Substitutions in a nanobody against translation initiation factor IF-1

The target is IF-1 from Silvanigrellales: MAEYENKPKKVKFDEDDKAKKVELEEDDKPKKVELEGIVAEKLPNNLFIVELDNSLKVLAHVSGRMKMNCINILPSDRVKVELNPNDKTKDGRFRAKIVFRSK

The starting nanobody, numbered sequentially along the chain: QVKLQQSGGGLVQPGGSLRLSCAASESLRNINSMGWYRQAPGNQRELVATILSGGIILYADSVKGRFTISRDNAKNTVYLQMNNLEPGDTAVYYCNLNLRRSGGYIESYWGQGTQVTVSS

Computed backbone of the complex, before any changes:
């Protein structure tokens, strides 16, 4: 089986059984969160460690749009990233996409 | 100056449950994030669970399905319900609050830590 369904409504179970109907709406909507942080480190292959404002460190790559606009990302730049809570490396680090550099 | 007061840790047998609490001295309605990290001896501090602005919740893979984070804004308190505890959950658990301040920077606050020990 190639698909994993750990997103349907397992995130929150309160006493309200109406929440079970959420599974029928399925998780096909992408659950991406925009967060801000500071680039802590540049890694090989145009990857970066970004320390988010919530103290979480993520492995980030630059969006295709930013690459096409030749935006160069450096340590200490403040950036906005898109994070999918279910997108992690094998060792459990969240992945993110840098979509904006503010300075 | 924000203060975080943690409670609820202790010793429990495998399979048991604990509930951690973290009360903030300031309203939680405008937070950037608030949640829990843990650190076992010899390891780096790691994310357990956090509530982000907008209500999105992140969990570490190792606790997903067993731990539940929640908040009570009237009491300025965040809770971590920990079920089906395993010896690998043994650690000091730290509450973490991140606030965005005027000027755009983030202030990070940490609780004092509470020991959770899972042992037969």
């Amino acid at each position: 089986m190639a698909e994993y369904e750990n997103k349907p409504k397992k995130v929150k179970f309160d006493e309200d059984d109406k929440a079970k109907k959420v599974e029928l709406e399925e998780d096909d909507k992408p659950k991406k969160v925009e967060l801000e942080g500071i680039v802590a480190e540049k890694l090989p292959n145009n990857l970066f460690i970004v320390e988010l404002d919530n103290s979480l460190k993520v492995l980030a790559h630059v969006s295709g749009r930013m690459k096409m606009n030749c935006i160069n990302i450096l340590p200490s730049d403040r950036v906005k990233v898109e994070l999918n809570p279910n997108d992690k490396t094998k060792d459990g680090r969240f992945r993110a996409k840098i979509v904006f550099r503010s300075k | 100056q924000v203060k975080l007061q943690q409670s609820g840790g202790g010793l429990v047998q495998p399979g048991g449950s604990l509930r951690l609490s973290c009360a903030a001295s300031e309203s939680l309605r405008n937070i950037n994030s608030m949640g829990w990290y843990r650190q076992a001896p010899g390891n780096q501090r790691e994310l357990v669970a956090t509530i982000l602005s907008g209500g999105i919740i992140l969990y570490a893979d190792s606790v997903k399905g067993r731990f539940t984070i929640s908040r009570d804004n009237a009491k300025n308190t965040v809770y971590l319900q920990m079920n089906n505890l395993e010896p690998g959950d043994t650690a000091v658990y730290y509450c973490n609050l991140n606030l965005r301040r005027s000027g755009g920077y983030i202030e990070s606050y940490w609780g004092q830590g509470t020991q959770v020990t899972v042992s037969s």

Every structure and binding outcome below is a computational prediction, not a measurement.

1. The first candidate is S33L+L52E. Binder S33 in CDR1 grazes target N54, while L52 in CDR2 rests against target V33 and L35. The pair seems to hurt predicted binding, so the starting design remains the reference. No reliable complex emerges. Putting a charge against two greasy side chains is a plausible cause, though S33L may contribute.

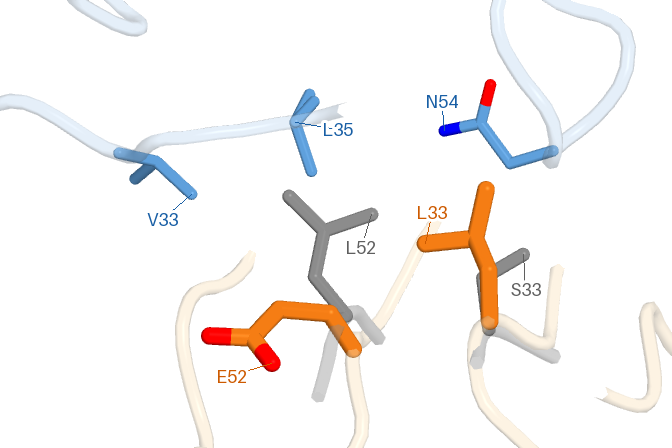
S33L+L52E laid onto the earlier pose near target V33, L35 and N54, with old side chains gray, new ones orange and target residues blue, as in all close-ups. Each close-up shows one of several predicted models, with close polar atoms joined by dashes; the discussion ignores those that don't recur across predictions.

2. S33A+I56D+L58M changes S33 again, plus two CDR2 residues: I56 brushes target V33 and P85, and L58 sits against P85 and F94. According to the prediction, this variant binds worse than the reference. Its placement is too uncertain to read contacts from. Aspartate would suit that nonpolar surface poorly, but the three effects cannot be separated.

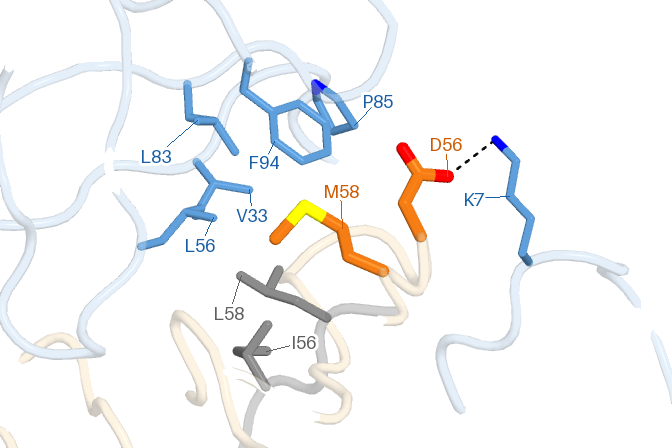
I56D and L58M near target V33, L56, P85 and F94.

3. N32K+S33E puts opposite charges into CDR1, where N32 lightly touches target D53 and N54, and S33 grazes N54. The combination likely disfavors complex formation in the model. Again there is no trustworthy pose. Lysine might complement D53, but a glutamate next door could cancel that benefit.

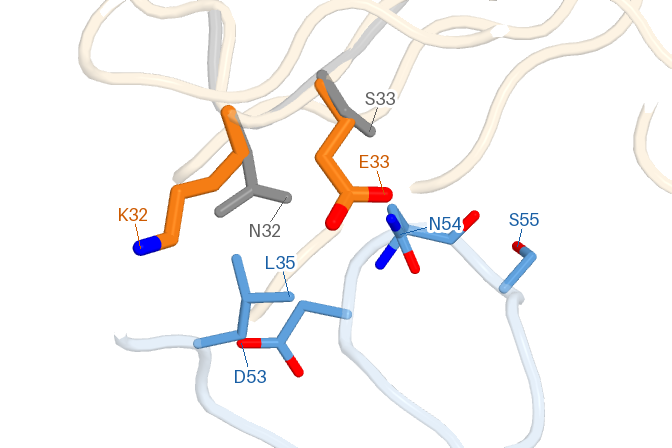
N32K+S33E laid onto the earlier pose near target D53 and N54.

4. L58N+S108D replaces the leucine against target P85 and F94, and a CDR3 serine just within reach of target S55. This candidate is predicted to be a worse binder than the reference. The model cannot place it with confidence. Asparagine probably covers the proline and phenyl rings less well than leucine, although the added charge could also matter.

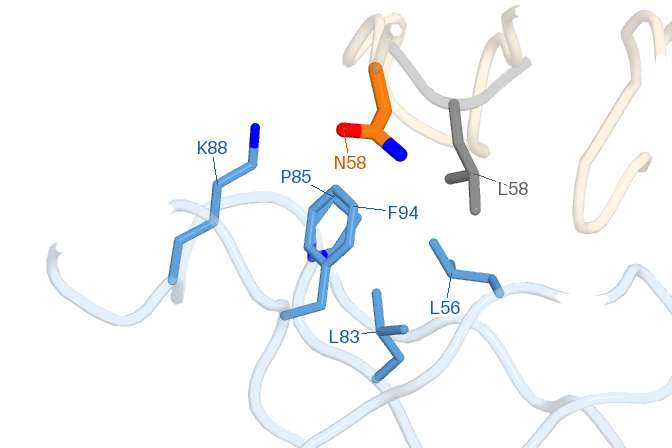
L58N near target L56, P85 and F94.

5. L58I+N98H swaps that same leucine for its isomer and changes CDR3 N98, which skims target D53 and N54. The substitutions seem to hurt modelled binding. No dependable pose results. Isoleucine keeps the nonpolar character, so either leucine's exact shape matters or histidine fits badly at 98.

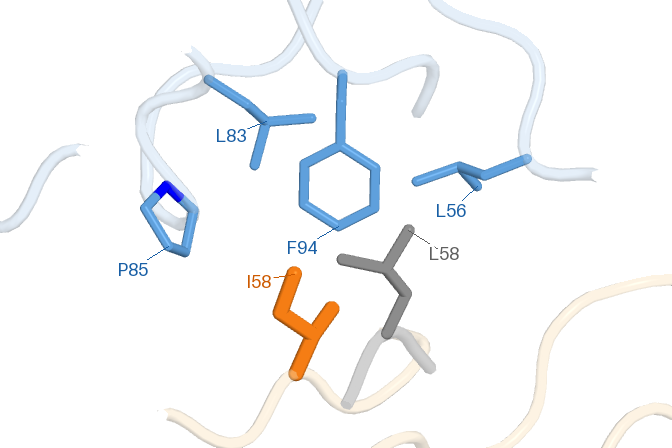
L58I near target L56, L83, P85 and F94.

6. N32D+L58N+I106R alters N32 at the edge of target D53 and N54, L58 against P85 and F94, and CDR3 I106, which leans on D53. The prediction has it binding worse than the reference. The complex is again poorly defined. Repulsion between binder D32 and target D53, or the loss of leucine's nonpolar contact, could mask whatever the arginine does.

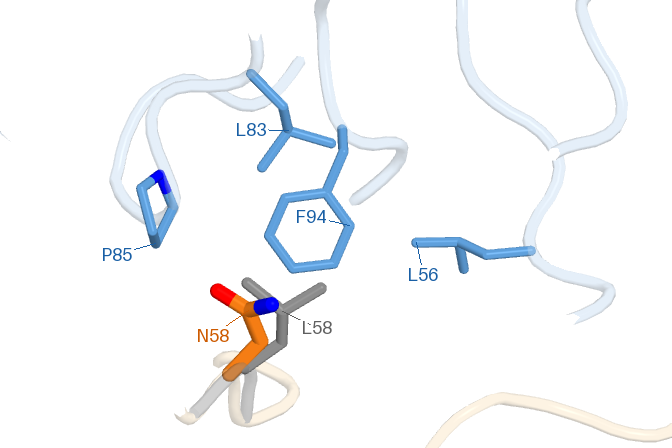
L58N laid onto the earlier pose near target L83, P85 and F94.

7. N30G+M34R+R100N changes two CDR1 residues with no lasting target contact, along with CDR3 R100, which forms a salt bridge with target E36 but lies near the positive R78. The set likely favors complex formation, as computed, and becomes the reference. None of the new residues holds a steady contact. Instead the binder repositions, bringing S33 and L52 against target N54 and letting N96 hydrogen-bond to target S55. The benefit looks indirect and cannot be assigned to one substitution.

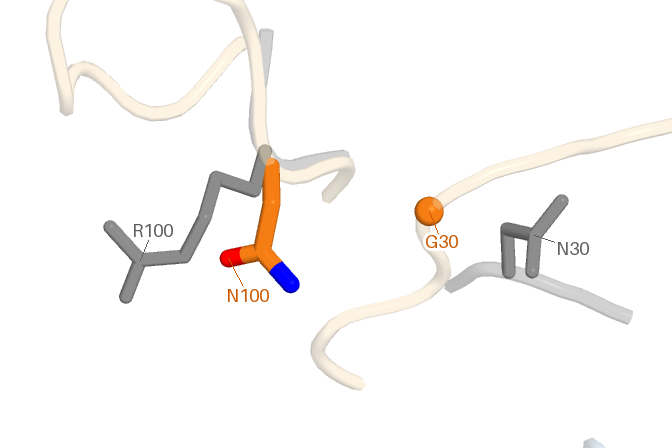
R100N and N30G, with the old binder laid onto the new pose and no target residue close enough to draw.

8. N32I+N100R replaces N32, now resting on target D53, and restores arginine at 100, where asparagine makes no steady contact. The result is a better predicted binder and the new reference. I32 keeps the D53 contact, and R100 forms a salt bridge with D53, though still near target R78. In the adjusted pose, the backbone of binder Y59 hydrogen-bonds to target K88. Charge pairing may explain the gain, but I32 could share in it.

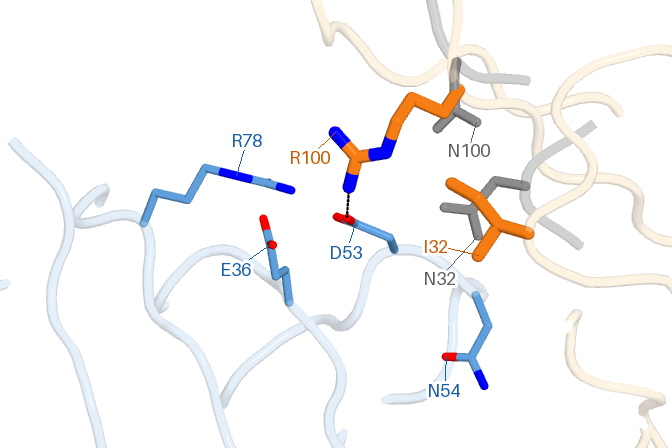
N32I+N100R near target E36, D53, N54 and R78.

9. N98L replaces an asparagine that now nestles against target D53 and N54 and hydrogen-bonds to S55 and the N54 backbone. It seems to hurt predicted binding and is dropped. Leucine touches D53 and N54 but cannot make those bonds. The binder moves, gaining contacts with target V33, L35 and L83, while its I32 and S33 lose their close contacts and framework Y37 loses its bond to the target L56 backbone. In this background, the nonpolar gains apparently fail to cover the losses.

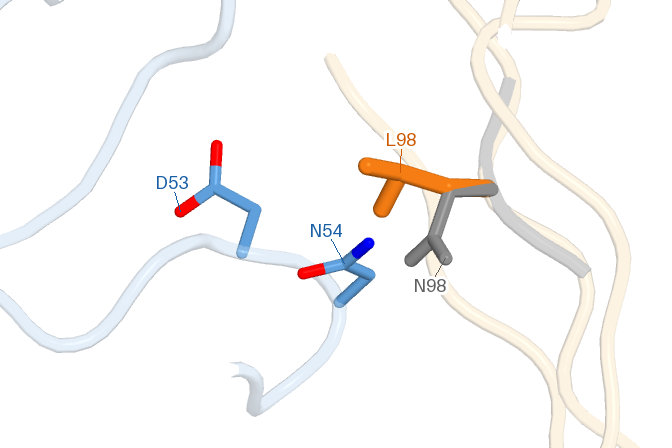
N98L near target D53 and N54, with the old binder laid onto the new pose.

10. Y59D changes a CDR2 residue whose backbone hydrogen-bonds to target K88. According to the prediction, it binds better than the reference, which it replaces. The backbone bond survives, and a change in pose brings binder L52 against target L35. A negative charge near K88 might help, but D59 forms no salt bridge, so the contacts explain little.

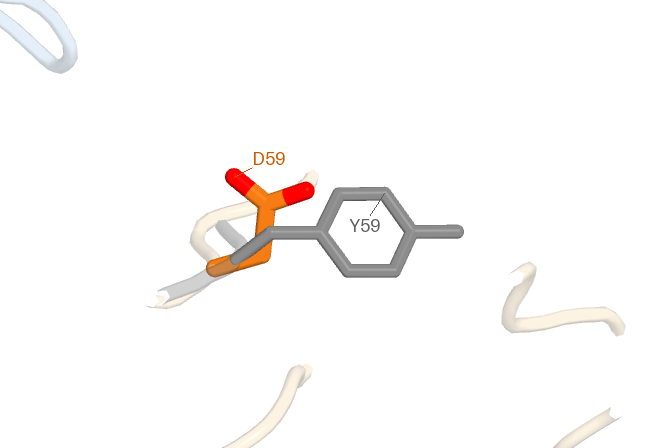
Y59D, with no target residue close enough to draw.

11. L52F enlarges the binder residue lying against target L35 and N54. It likely disfavors complex formation, by a large predicted margin. Phenylalanine reaches the same partners, but the binder is displaced: S33 loses its close contact with target N54, and both Y37 and N96 lose their hold on target S55. With these particular neighbors, the ring may fit only at the expense of other contacts.

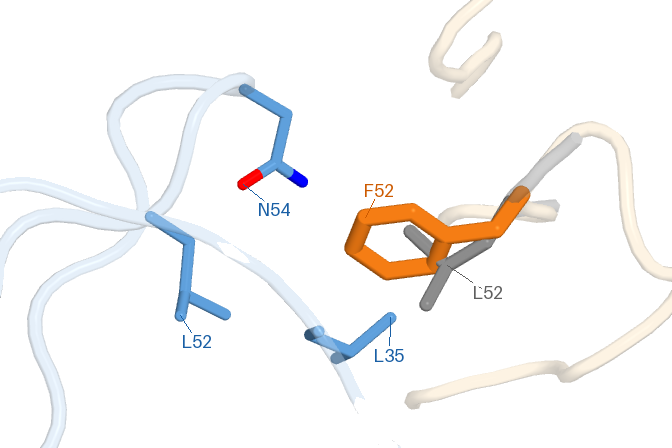
L52F near target L35, L52 and N54, with the old binder laid onto the new pose.

12. N98L+S108L again removes the asparagine bonded to target N54 and S55, and also the serine that grazes S55. This candidate is a better predicted binder and becomes the reference. L98 lies against target D53 and N54, L108 against N54, and N96 now hydrogen-bonds to the N54 backbone. Binder L52 trades target L35 for V33, while I32 and S33 loosen their contacts. Since N98L alone loses ground, L108 plausibly compensates by helping to enclose N54, although D59 is also new since that test.

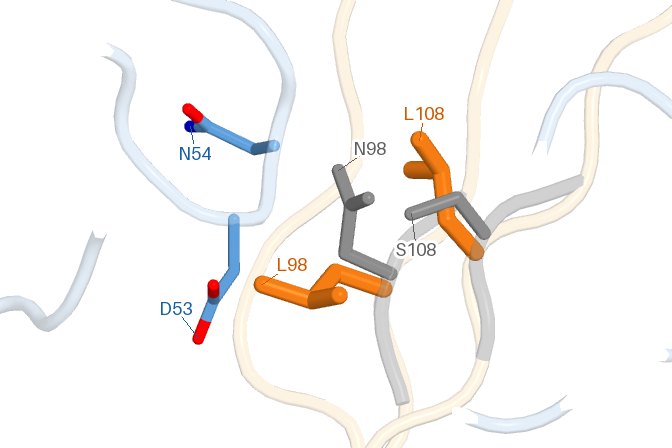
N98L+S108L near target D53 and N54, with the old binder laid onto the new pose.

13. R100T+L108R changes R100, by now without a steady partner, and the leucine against target N54. The pair seems to hurt modelled binding badly. T100 makes no lasting contact, while R108 hydrogen-bonds to the target D53 backbone. Binder L58 gains target L83, but Y37 and N96 lose their bonds to the target backbone at L56 and N54, respectively. Giving up leucine's fit is the likelier cause, though it is not isolated.

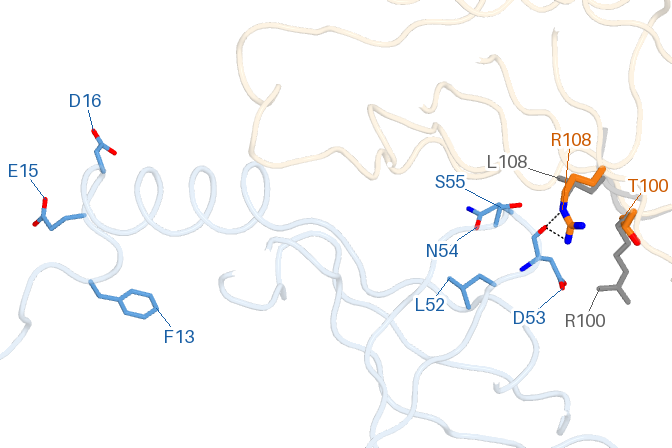
R100T+L108R near target D53, N54 and S55.

14. S33T+I106K+L108N replaces S33 and L108, which touch target N54 lightly and closely, respectively, and I106, which leans on D53. The prediction puts its binding far below the reference. T33 still only grazes N54, K106 forms salt bridges with target E36 and D53, and N108 bonds to the D53 backbone. The binder resettles, gaining target L35 and L83, but Y37 and N96 lose the same bonds as in candidate 13. That repetition suggests that L108 supports them.

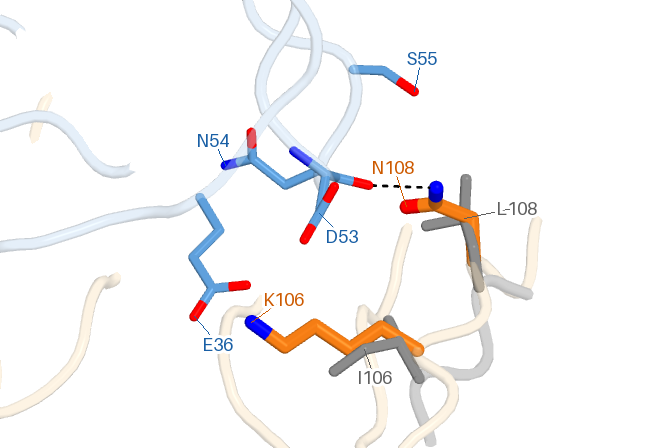
I106K and L108N near target E36, D53, N54 and S55, with the old binder laid onto the new pose.

15. T50N+L52F+I106R changes CDR2 T50, which skims target N54, along with L52 against V33 and I106 against D53. Together they likely favor complex formation, and the model makes this the new reference. N50 hydrogen-bonds to N54, F52 covers both V33 and L35, and R106 forms salt bridges with E36 and D53 despite nearby R78. Binder L58 also reaches target L83. Unlike in candidate 11, position 52 starts away from N54, which may leave room for the ring. No single substitution can take the credit.

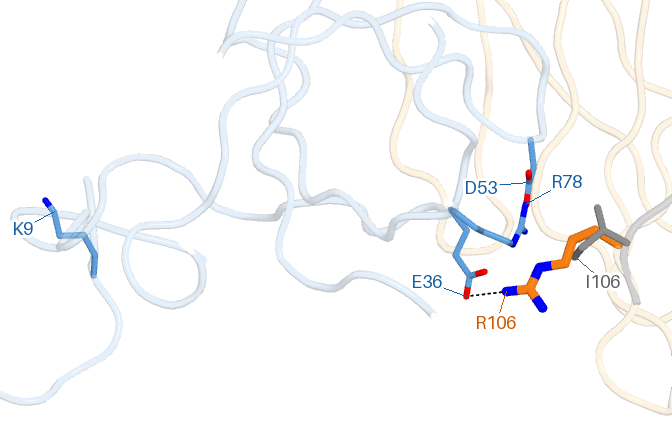
I106R near target E36, D53 and R78.

16. L108F puts an aromatic ring in place of the leucine against target N54. It is predicted to be a far worse binder than the reference. F108 touches both N54 and S55, but binder N96 loses its hydrogen bond to the N54 backbone. Being nonpolar is apparently not enough here, and the larger ring probably crowds that bond.

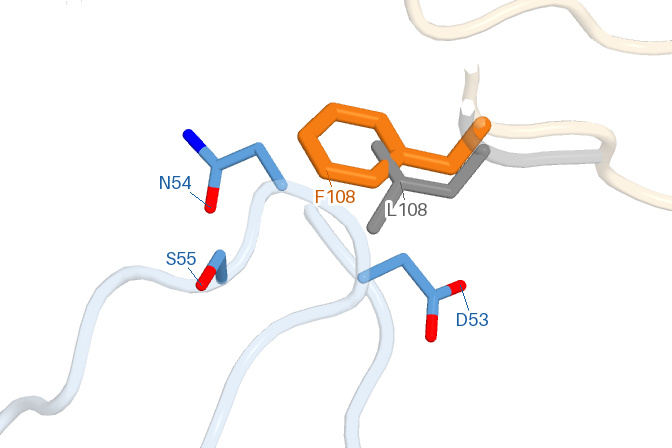
L108F near target D53, N54 and S55.

17. D59Y+S102P restores tyrosine where the binder backbone bonds to target K88, and changes a CDR3 serine with no steady contact. The pair seems not to matter for predicted binding, so the reference stays. Y59 keeps the bond and P102 finds no partner. The binder moves, and N50 loses its bond to target N54 while F52 leaves L35. Aspartate's earlier advantage may depend on context, or proline may offset its removal.

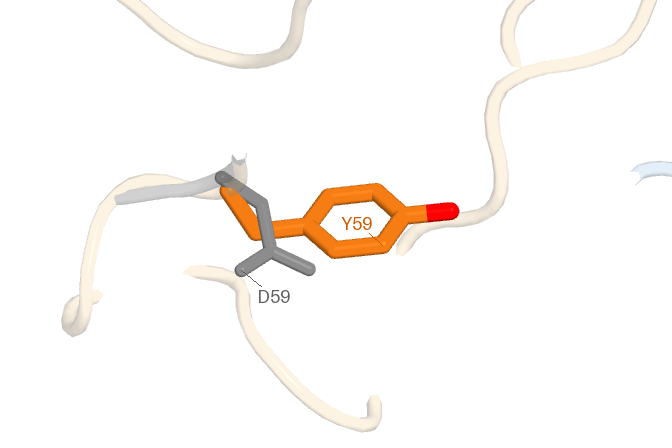
D59Y, with the old binder laid onto the new pose and no target residue close enough to draw.

18. S33G+L98N+L108R replaces the serine grazing target N54, L98 against D53 and N54, and L108 against N54. According to the prediction, it binds far worse than the reference. No credible pose remains. Asparagine at 98 is present in earlier references, so suspicion falls mainly on R108, with glycine's flexibility another possible factor.

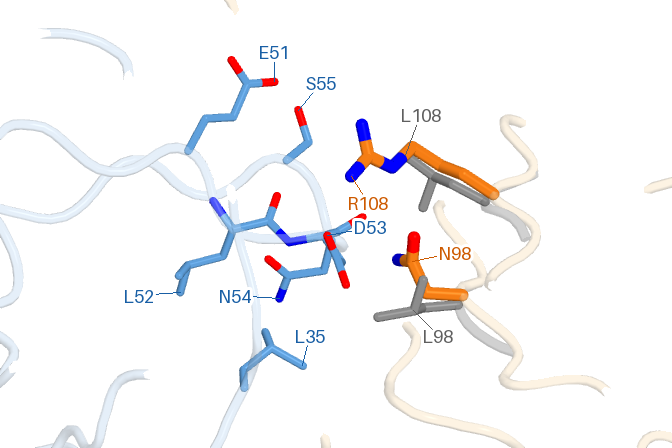
L98N and L108R laid onto the earlier pose near target D53, N54 and S55.

19. S33T+N96Q+L98R changes S33 at the fringe of target N54, N96 bonded to its backbone, and L98 against D53 and N54. The set likely disfavors complex formation, with a large computed loss. T33 and Q96 make no steady contact, and R98 touches D53 without a salt bridge. The binder slides, bringing framework Y37 and L47 against N54 and bonding the L47 backbone to target S55, but Y37 loses its backbone partners N54 and L56 and its S55 contact. The longer side chains at 96 and 98 may spoil a close fit.

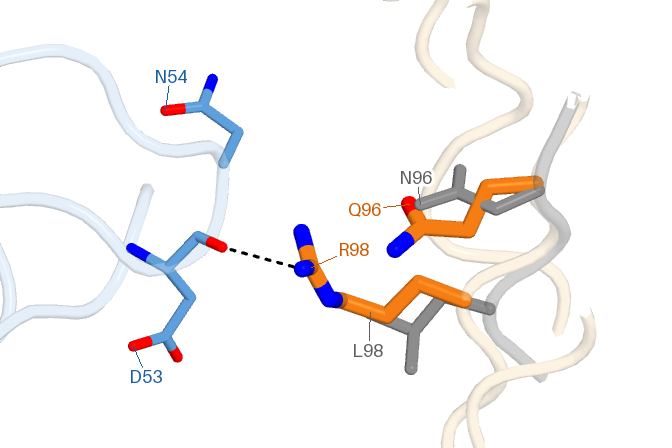
N96Q and L98R near target D53 and N54, with the old binder laid onto the new pose.

The best design overall is candidate 15, which has a confidently modelled interface and is predicted to bind far better than the start. It carries N30G+N32I+M34R+T50N+L52F+Y59D+N98L+I106R+S108L, with R100 restored.

Its sequence: QVKLQQSGGGLVQPGGSLRLSCAASESLRGIISRGWYRQAPGNQRELVANIFSGGIILDADSVKGRFTISRDNAKNTVYLQMNNLEPGDTAVYYCNLLLRRSGGYRELYWGQGTQVTVSS

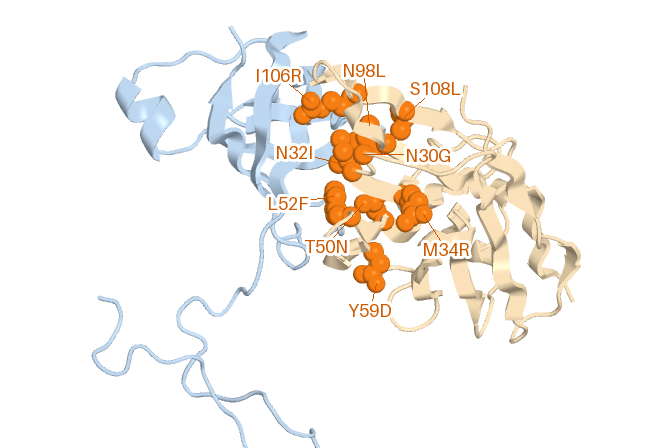
The whole final complex, target pale blue and binder pale orange, with side chains that differ from the start as orange spheres.

The predictions favor a close fit around target D53 through L56. Binder Y37, R45, N50 and N96 supply hydrogen bonds there, while L98, L108 and W110 provide nonpolar cover. Position 108 looks especially particular: phenylalanine alone causes a large predicted loss, as does every combination replacing its leucine with arginine or asparagine. Each of these variants that has a readable pose loses the N96 bond.

On the target's nonpolar surface, the predictions favor hydrophobic partners: binder F52 against V33 and L35, I56 against V33 and P85, L58 against L83, P85 and F94, and L47 against L56 and F94. Every candidate that replaces L58 or puts an acid at 52 or 56 fares worse, although always alongside other changes. At the edges, the favored design pairs binder R106 with target E36 and D53, and binder D61 with target K88, which also bonds to the backbone at 59.

The main thing to avoid is gaining a contact at the cost of the hydrogen bonds to the target backbone at N54 and L56. Context matters too: L52F and N98L each weaken predicted binding alone, yet both belong to the best design.